# Reading a nanobody interface on a plant cyclin domain, swap by swap

Target, a cyclin C-terminal domain-containing protein from Mesangiospermae (flowering plants): MENSILEKLGWTLTVPTAYHFLVRFIKAAVADKELENMVFYLAELGLMQYAMLQYCPSMFAASSVYAAKCALKNTPLWNETLKNYTGFCECQLIECARQLESFHSEAA

Starting binder, a nanobody: QVQLQESGGGLVQAGGSLRLSCAASRSIDNALALNWYRQPPGMQRELVATIAHQGNTIYADSVKGRFTISRDRARNTVYLQMNSLKPEDTGVYYCNALYLDKDEYDVDDYWGQGTQVTVSS

Computed backbone of the complex, before any changes:
């Protein structure tokens, strides 16, 4: 994917690329406004954190959707449509999502 | 198409301050994110500060505590207040805005032409 680009650029290209994936994955999740707002909120908190540079933009975006669904108890948390659209299974998103939840808890 | 025009750059002594402005030709109320980047001499462009739609701010570690991003929605303008400037802050500063397109399936990415900031020792 774009891992080598992330290593060279840090966050400079990650912010625009993250928003491109976020928008697409929000649509794939068929998000209502509440879920959409939570996804953007968690992603914005994550973009404040240097540790998030270890994730490629698509994994970061998918994890933001997953973390938002967890926070809102929006079930199913991760279905076959999201797995196919994003290319990630739930298991691949758990650690990034856990970190996003941690940032959210600290911001509250 | 959105036009972004930066101003406020210049030459300043180390320890000094500058305030950059970025006037947008389109309402910034709907922007997903409003960003300041900089390109130091001979280096790649790097993110300096972000103000997201909901008002959360993001700063590069090298500028935390010294720079403040803000916006004035009535004037469609984004600001970067730069205090305690250092020679390593020298570079071209770019305004960048991300908008959701009309169909909400894509992001429109707009850049200004840049303003030079030079910090002398």
């Amino acid at each position: 994917m774009e891992n080598s680009i992330l290593e060279k650029l840090g966050w400079t290209l990650t912010v625009p690329t993250a928003y491109h994936f976020l928008v697409r994955f929000i649509k794939a999740a068929v998000a209502d406004k509440e879920l959409e707002n939570m996804v953007f909120y968690l992603a914005e908190l994550g973009l404040m954190q240097y540790a998030m540079l270890q994730y490629c933009p698509s994994m970061f975006a998918a994890s933001s959707v997953y973390a938002a669904k967890c926070a809102l108890k929006n079930t199913p948390l991760w279905n076959e449509t999201l797995k196919n659209y994003t290319g990630f299974c739930e298991c691949q998103l758990i650690e990034c999502a856990r970190q996003l939840e941690s940032f959210h808890s600290e911001a509250a | 198409q959105v036009q972004l025009q930066e101003s406020g750059g210049g030459l300043v002594q180390a320890g000094g301050s500058l305030r950059l402005s970025c006037a947008a030709s389109r309402s910034i109320d709907n922007a997903l994110a409003l960003n300041w980047y900089r390109q130091p001499p001979g280096m790649q462009r790097e993110l300096v500060a972000t103000i997201a739609h909901q008002g959360n701010t993001i700063y590069a570690d090298s500028v935390k505590g010294r720079f403040t991003i803000s916006r004035d929605r009535a004037r469609n303008t984004v600001y970067l207040q730069m205090n305690s400037l250092k020679p390593e802050d020298t570079g071209v500063y770019y305004c960048n805005a991300l908008y959701l397109d009309k169909d909400e399936y894509d992001v429109d990415d707009y850049w200004g032409q840049g303003t030079q900031v030079t910090v002398s020792s």

Nobody has measured binding here: every structure and every outcome below comes from a prediction model. Residues are numbered sequentially along each chain as shown.

What does the binder face? The site is mostly helical. Target residues W11, P16, Y19, V23, F40, L47 and M48 offer greasy surface, while H20, R24, K27 and E44 add polar or charged spots. In the starting model, binder L32 and I58 cover part of the greasy surface, and CDR3 residues E104 and D106 form salt bridges with K27 and R24. Each candidate below is compared with the reference, meaning the best design so far.

## L98F

L98 sits in CDR3 and packs on target P16 and Y19. The swap trades it for a larger, aromatic side chain. Is predicted binding increased, decreased or unchanged?

Decreased, and by a large margin. The model finds no reliable placement for F98, so its contacts can't be read. One possible reason is that the bulkier ring doesn't fit where leucine did. The starting design stays the reference.

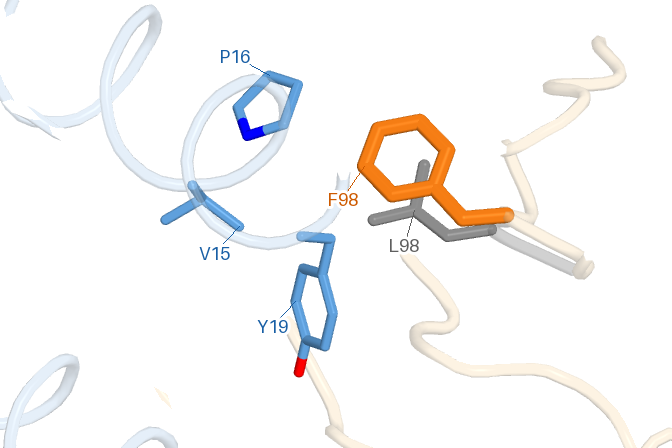
L98F in close-up, with the old side chain in gray, the new one in orange and target residues V15, P16 and Y19 in blue. Dashes in these pictures mark polar contacts in a single prediction; a bond that most other predictions lack is treated as absent in the text.

## Q54F

In CDR2, the side chain of Q54 hydrogen-bonds to the backbone of target N37. The swap replaces this polar group with an aromatic one. Is complex formation predicted to be favoured or disfavoured?

Strongly favoured. F54 now packs on target N37, F40, Y41 and E44, and its backbone hydrogen-bonds to E44. The likely reason is that a greasy ring suits a surface containing F40 and Y41 better than a polar amide does. Q54F is carried forward into the new reference.

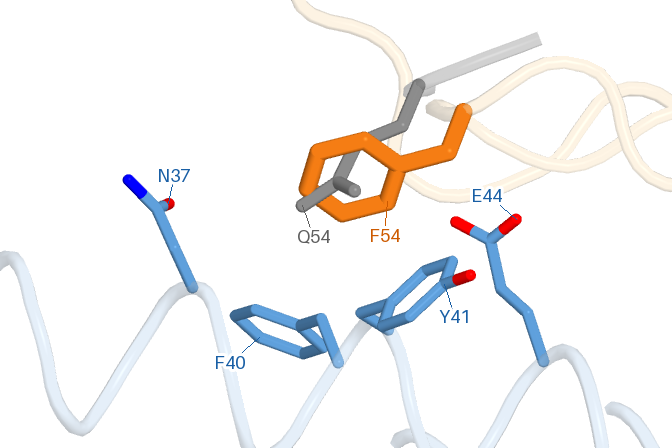
Q54F in close-up, with target residues N37, F40, Y41 and E44.

## F54V + D103F + E104L

Three swaps come together. F54 has the contacts just described, D103 only grazes target K27, and E104 forms a salt bridge with K27 while sitting near the like-charged E36. Is this candidate a stronger binder in the model?

No, it is predicted to be far weaker. None of the three new side chains has a trustworthy position. Losing the ring at 54 and the charge at 104 could both hurt, but the swaps can't be separated. The reference is unchanged.

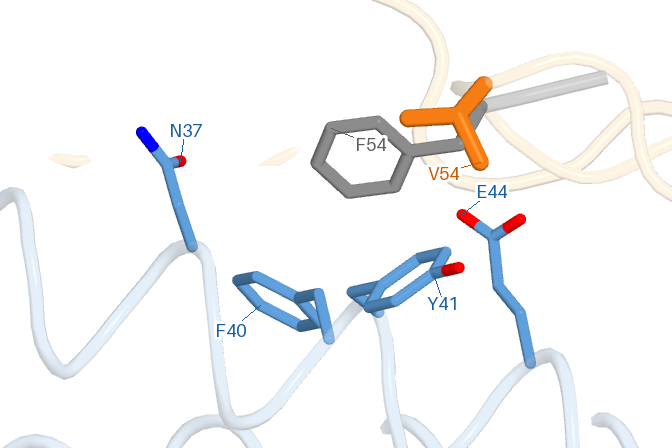
F54V, laid onto the earlier design's pose, with target residues N37, F40, Y41 and E44.

## G55R

G55, next door in CDR2, makes only slight contact with target E44. Arginine brings length and a positive charge. Would the candidate lose its predicted grip on the target?

Yes, its modelled grip loosens greatly. R55 touches E44 no more than glycine did, and the backbone hydrogen bond from binder L47 to target T12 disappears. Opposite charges might have been expected to attract, so the contacts explain little; the added bulk may be the problem. The reference stands.

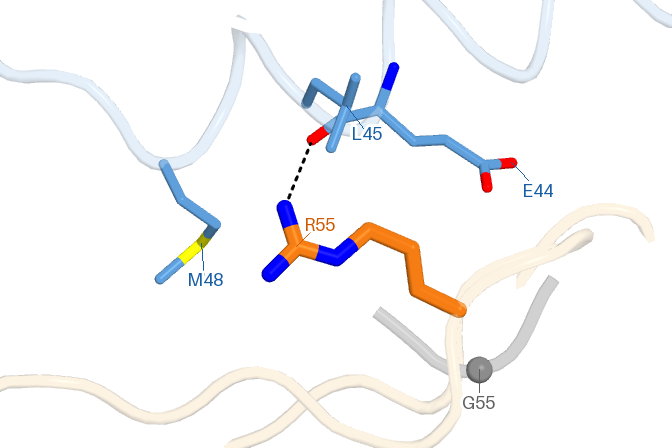
G55R in close-up, with target residues E44, L45 and M48.

## A52G + F54Q + D106E

A52 packs on target E44, F54 covers N37, F40, Y41 and E44, and D106 forms a salt bridge with R24. All three change at once. Is this candidate predicted to bind less well than the reference?

Yes, less well. G52 only brushes Y19 and E44. Q54 keeps F40, Y41 and E44 but not N37, and E106 loses the salt bridge, merely grazing V23. Less contact overall is a plausible reason, though no single swap can be blamed. The reference is kept.

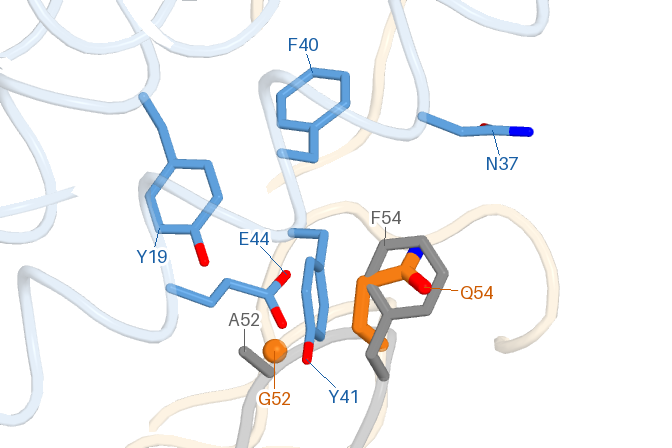
F54Q and A52G in close-up, with target residues Y19, N37, F40, Y41 and E44.

## E104Y

E104 in CDR3 has a salt bridge with target K27 but also lies near E36, another negative charge. Tyrosine removes the charge. What does that do to predicted binding?

Nothing notable; modelled binding holds steady. Y104 barely reaches K27. Perhaps losing the attraction to K27 is offset by losing the repulsion from E36. The swap is not carried forward.

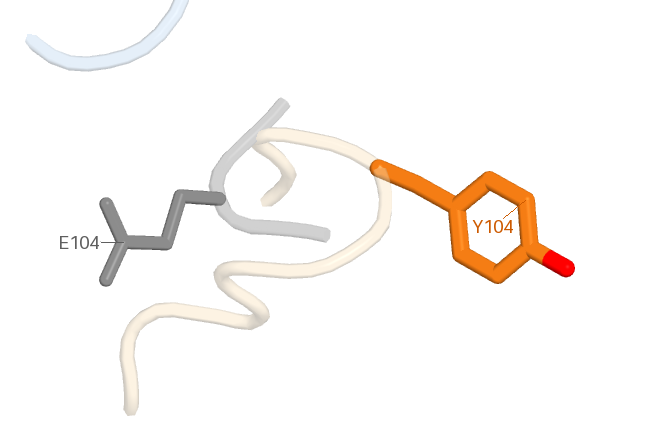
E104Y, with the old binder laid onto the new pose; no target residue is close enough to be drawn.

## L32Y

L32 in CDR1 packs on target Y19 and F40. Tyrosine keeps a large side chain but adds a polar hydroxyl. Is predicted binding increased, decreased or unchanged?

Decreased, and heavily. Y32 still packs on Y19 and F40 and even gains a hydrogen bond to E36. Elsewhere, binder N56 stops packing on target E44. These contacts don't account for so large a drop, but they show that an extra hydrogen bond guarantees nothing. L32 stays in the reference.

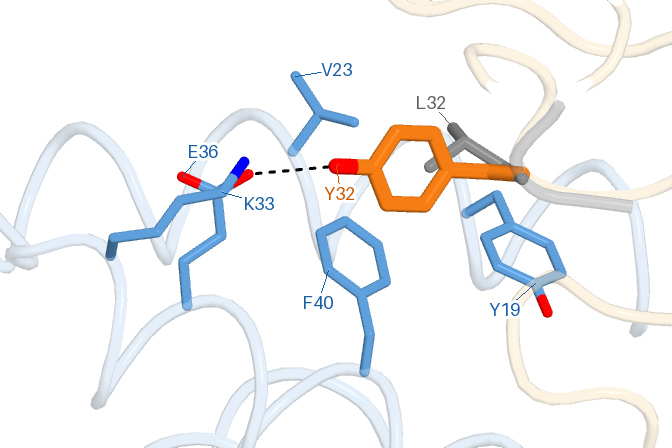
L32Y in close-up, with target residues Y19, V23, K33, E36 and F40.

## A52V

A52 packs on target E44, and valine is a slightly larger greasy replacement. Does the model favour or disfavour complex formation?

It is predicted to be strongly disfavoured. V52 still packs on E44, but neighbouring N56 loses both its hydrogen bond to E44 and its packing there. The swap may disturb its surroundings more than its own contact. Alanine remains in the reference.

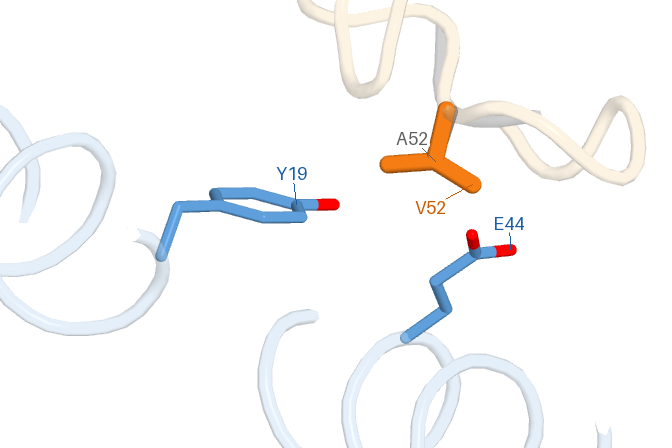
A52V in close-up, with target residues Y19 and E44.

## F54K + T57I + V107S

F54 packs on target N37, F40, Y41 and E44, T57 lightly touches M48, and V107 packs on Y19, H20 and V23. Is the triple candidate a stronger binder by prediction?

No, a far weaker one. The model can't settle where the new side chains go. Two greasy residues have become charged or polar, which would suit this surface poorly, but the share of each swap is unknown. The reference doesn't move.

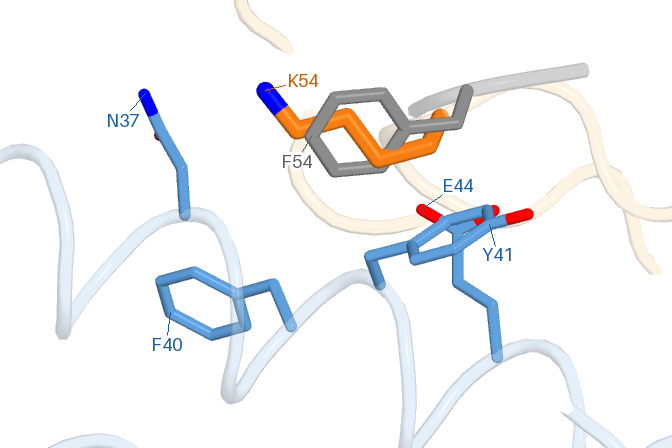
F54K, laid onto the earlier design's pose, with target residues N37, F40, Y41 and E44.

## Y105G

Y105 in CDR3 packs on target K27. Glycine takes away the whole side chain. Does the candidate lose its predicted grip?

No, the modelled grip stays about the same. G105 makes only faint contact with V23, R24 and K27. The tyrosine side chain apparently contributes little here. The reference keeps Y105.

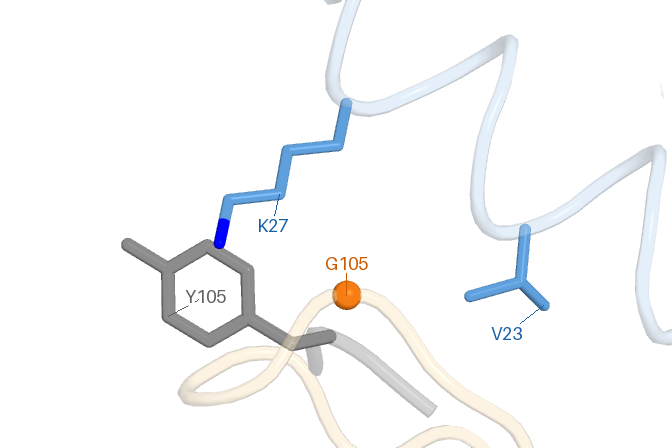
Y105G in close-up, with target residues V23 and K27.

## N56T

N56 in CDR2 hydrogen-bonds to target E44 and packs on E44 and M48. Threonine is smaller but still polar. Is it predicted to bind less well than the reference?

Yes, less well. Yet T56 keeps all those contacts and adds a backbone hydrogen bond to E44. Binder E46 does stop packing on target K8, but the contacts offer no convincing explanation. N56 stays.

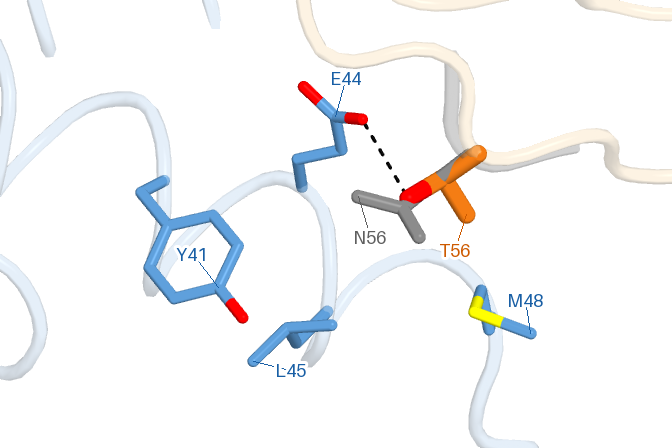
N56T in close-up, with target residues Y41, E44, L45 and M48.

## N56E

The same N56, with the same contacts to target E44 and M48, now becomes glutamate, similar in shape but negatively charged. What does this do to predicted binding?

It weakens it severely, and no dependable pose emerges for E56. A likely reason is repulsion, since the new negative charge would face target E44. The reference is again unchanged.

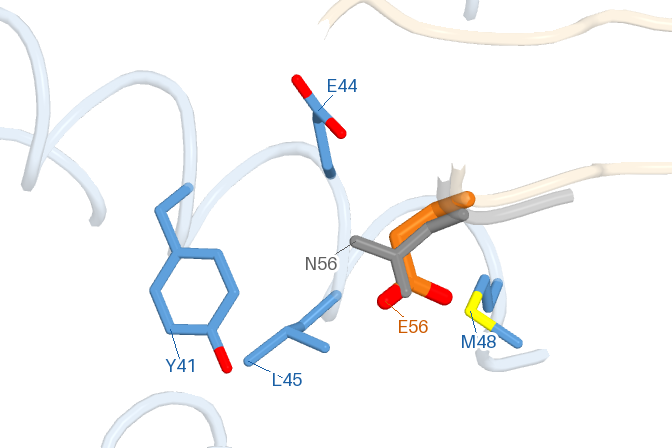
N56E in close-up, with target residues Y41, E44, L45 and M48.

## A33Q + F54L + D103N

A33 in CDR1 packs on target Y19, F54 covers N37, F40, Y41 and E44, and D103 just touches K27. Is predicted binding of the combination increased, decreased or unchanged?

Decreased, by a wide margin. The new side chains can't be placed with confidence. Leucine is greasy but lacks an aromatic ring, and glutamine is much larger than alanine; either could matter. The reference holds.

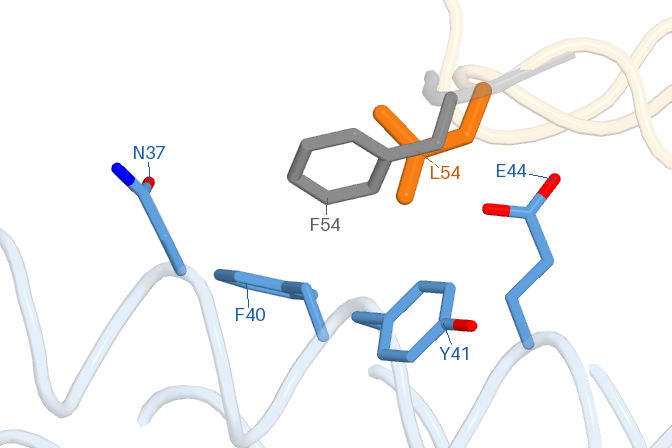
F54L in close-up, with target residues N37, F40, Y41 and E44.

## L100Y + D106E + V107I

All three sit in CDR3. L100 packs on target V23, D106 forms a salt bridge with R24, and V107 packs on Y19, H20 and V23. Is complex formation predicted to be favoured or disfavoured?

Favoured. Y100 packs on V23, E36 and F40 and hydrogen-bonds to E36. I107 keeps its predecessor's contacts, while E106 gives up the salt bridge and only skims V23. Tyrosine's mix of aromatic ring and polar hydroxyl plausibly suits this mixed patch, but the gain belongs to the set. All three swaps are carried forward.

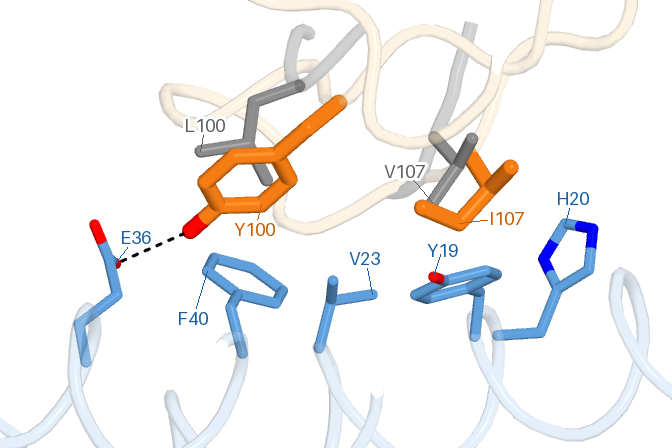
V107I and L100Y in close-up, with target residues Y19, H20, V23, E36 and F40.

## Y105D

In the new reference, Y105 packs on target V23 and K27. Aspartate puts a negative charge beside that lysine. Is the candidate a stronger binder in the model?

No, it is predicted to be far weaker, even though D105 does form a salt bridge with K27. Y100 loses its hydrogen bond to E36, and L98 no longer packs on P16. The new charge may disturb the rest of the loop. Y105 remains.

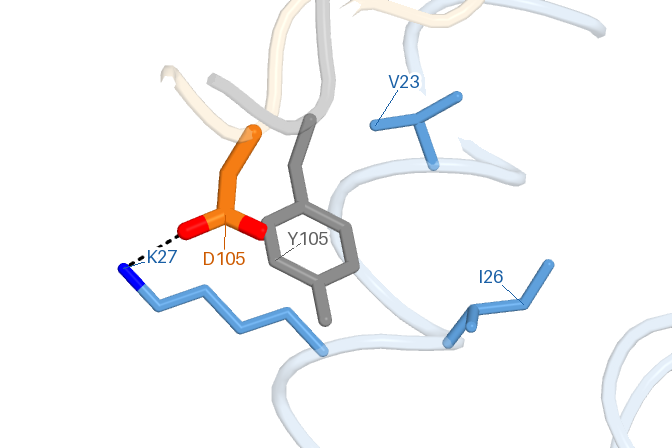
Y105D in close-up, with target residues V23, I26 and K27.

## F54Q

F54 now packs on target F40, Y41 and E44, with a backbone hydrogen bond to E44. Glutamine returns here, this time alone. Would the predicted grip loosen?

Yes, by a great deal. Q54 gains a side-chain hydrogen bond to E44 but no longer packs on F40. Losing the aromatic ring probably costs more than the new polar contact returns. F54 stays in the reference.

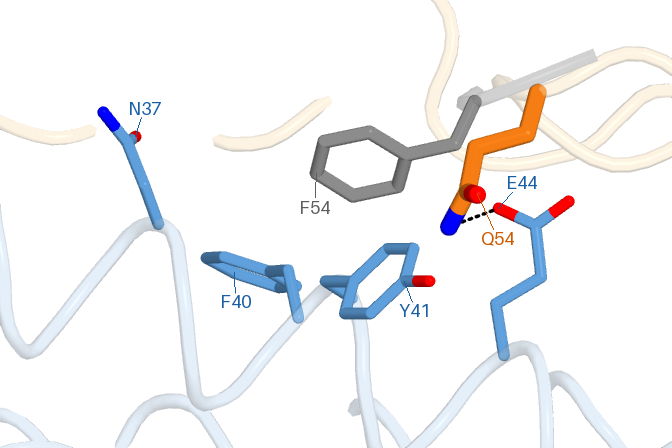
F54Q in close-up, with target residues N37, F40, Y41 and E44.

## Y105S

Y105 again, packing on target V23 and K27, and this time replaced by a small, uncharged serine. Does the candidate bind less well, by prediction?

No, just about as well. S105 still packs on K27 but not on V23. A small neutral residue seems to be tolerated here. The swap is not carried forward.

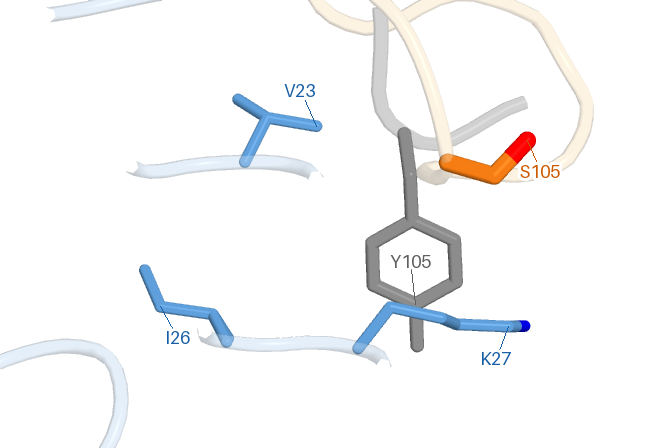
Y105S in close-up, with target residues V23, I26 and K27.

## A52L

A52 packs on target E44. Leucine is larger and greasier. What does it do to predicted binding?

It strengthens it. L52 packs on E44, as alanine did, so the listed contacts don't show where the gain arises. More greasy surface may help, but size alone isn't the rule, since valine did badly here. A52L is carried forward.

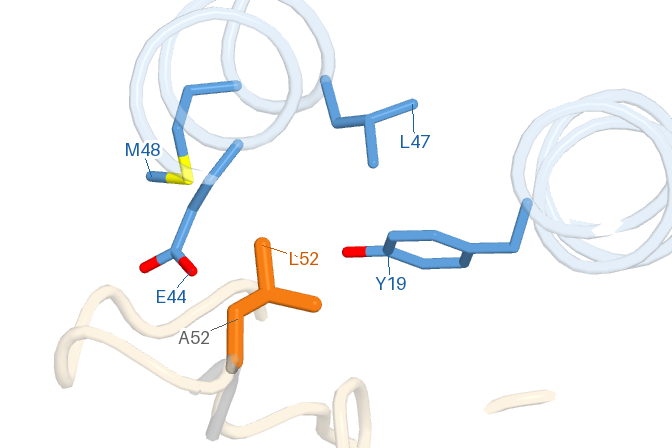
A52L in close-up, with target residues Y19, E44, L47 and M48.

## The overall best

The last reference is the best design overall, predicted to be far better than the start. It carries A52L, Q54F, L100Y, D106E and V107I.

Final design: QVQLQESGGGLVQAGGSLRLSCAASRSIDNALALNWYRQPPGMQRELVATILHFGNTIYADSVKGRFTISRDRARNTVYLQMNSLKPEDTGVYYCNALYYDKDEYEIDDYWGQGTQVTVSS

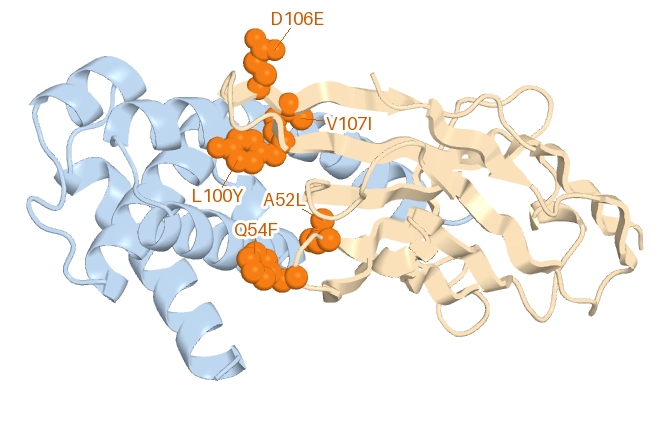
The whole final complex, with the target in pale blue, the binder in pale orange and the side chains that differ from the start as orange spheres.

## What this target wants from a binder

The predictions favor an aromatic side chain at 54, set against target F40, Y41 and E44. Phenylalanine beats glutamine in both single-swap comparisons; valine, lysine and leucine appear only in losing combinations, so the case against them is weaker.

Around it, they favor leucine at 52, but not valine, along with the original G55 and N56. Near target E44, a negative charge at 56 is best avoided. Leucine is the safer choice at 32 and 98, where the aromatic swaps tried do badly.

In CDR3, tyrosine at 100 and a greasy residue at 107 look promising against V23 and its neighbours, though Y100, E106 and I107 were only tested together. Position 105 accepts tyrosine, glycine or serine, but not aspartate. At 104, glutamate and tyrosine are predicted to do equally well. Positions 33 and 103 changed only within losing combinations, so their roles stay open.

The broader lesson is to match the greasy surface first, and not to trust a new hydrogen bond or salt bridge by itself: L32Y, Y105D and F54Q each gain one and are still predicted to bind far less well.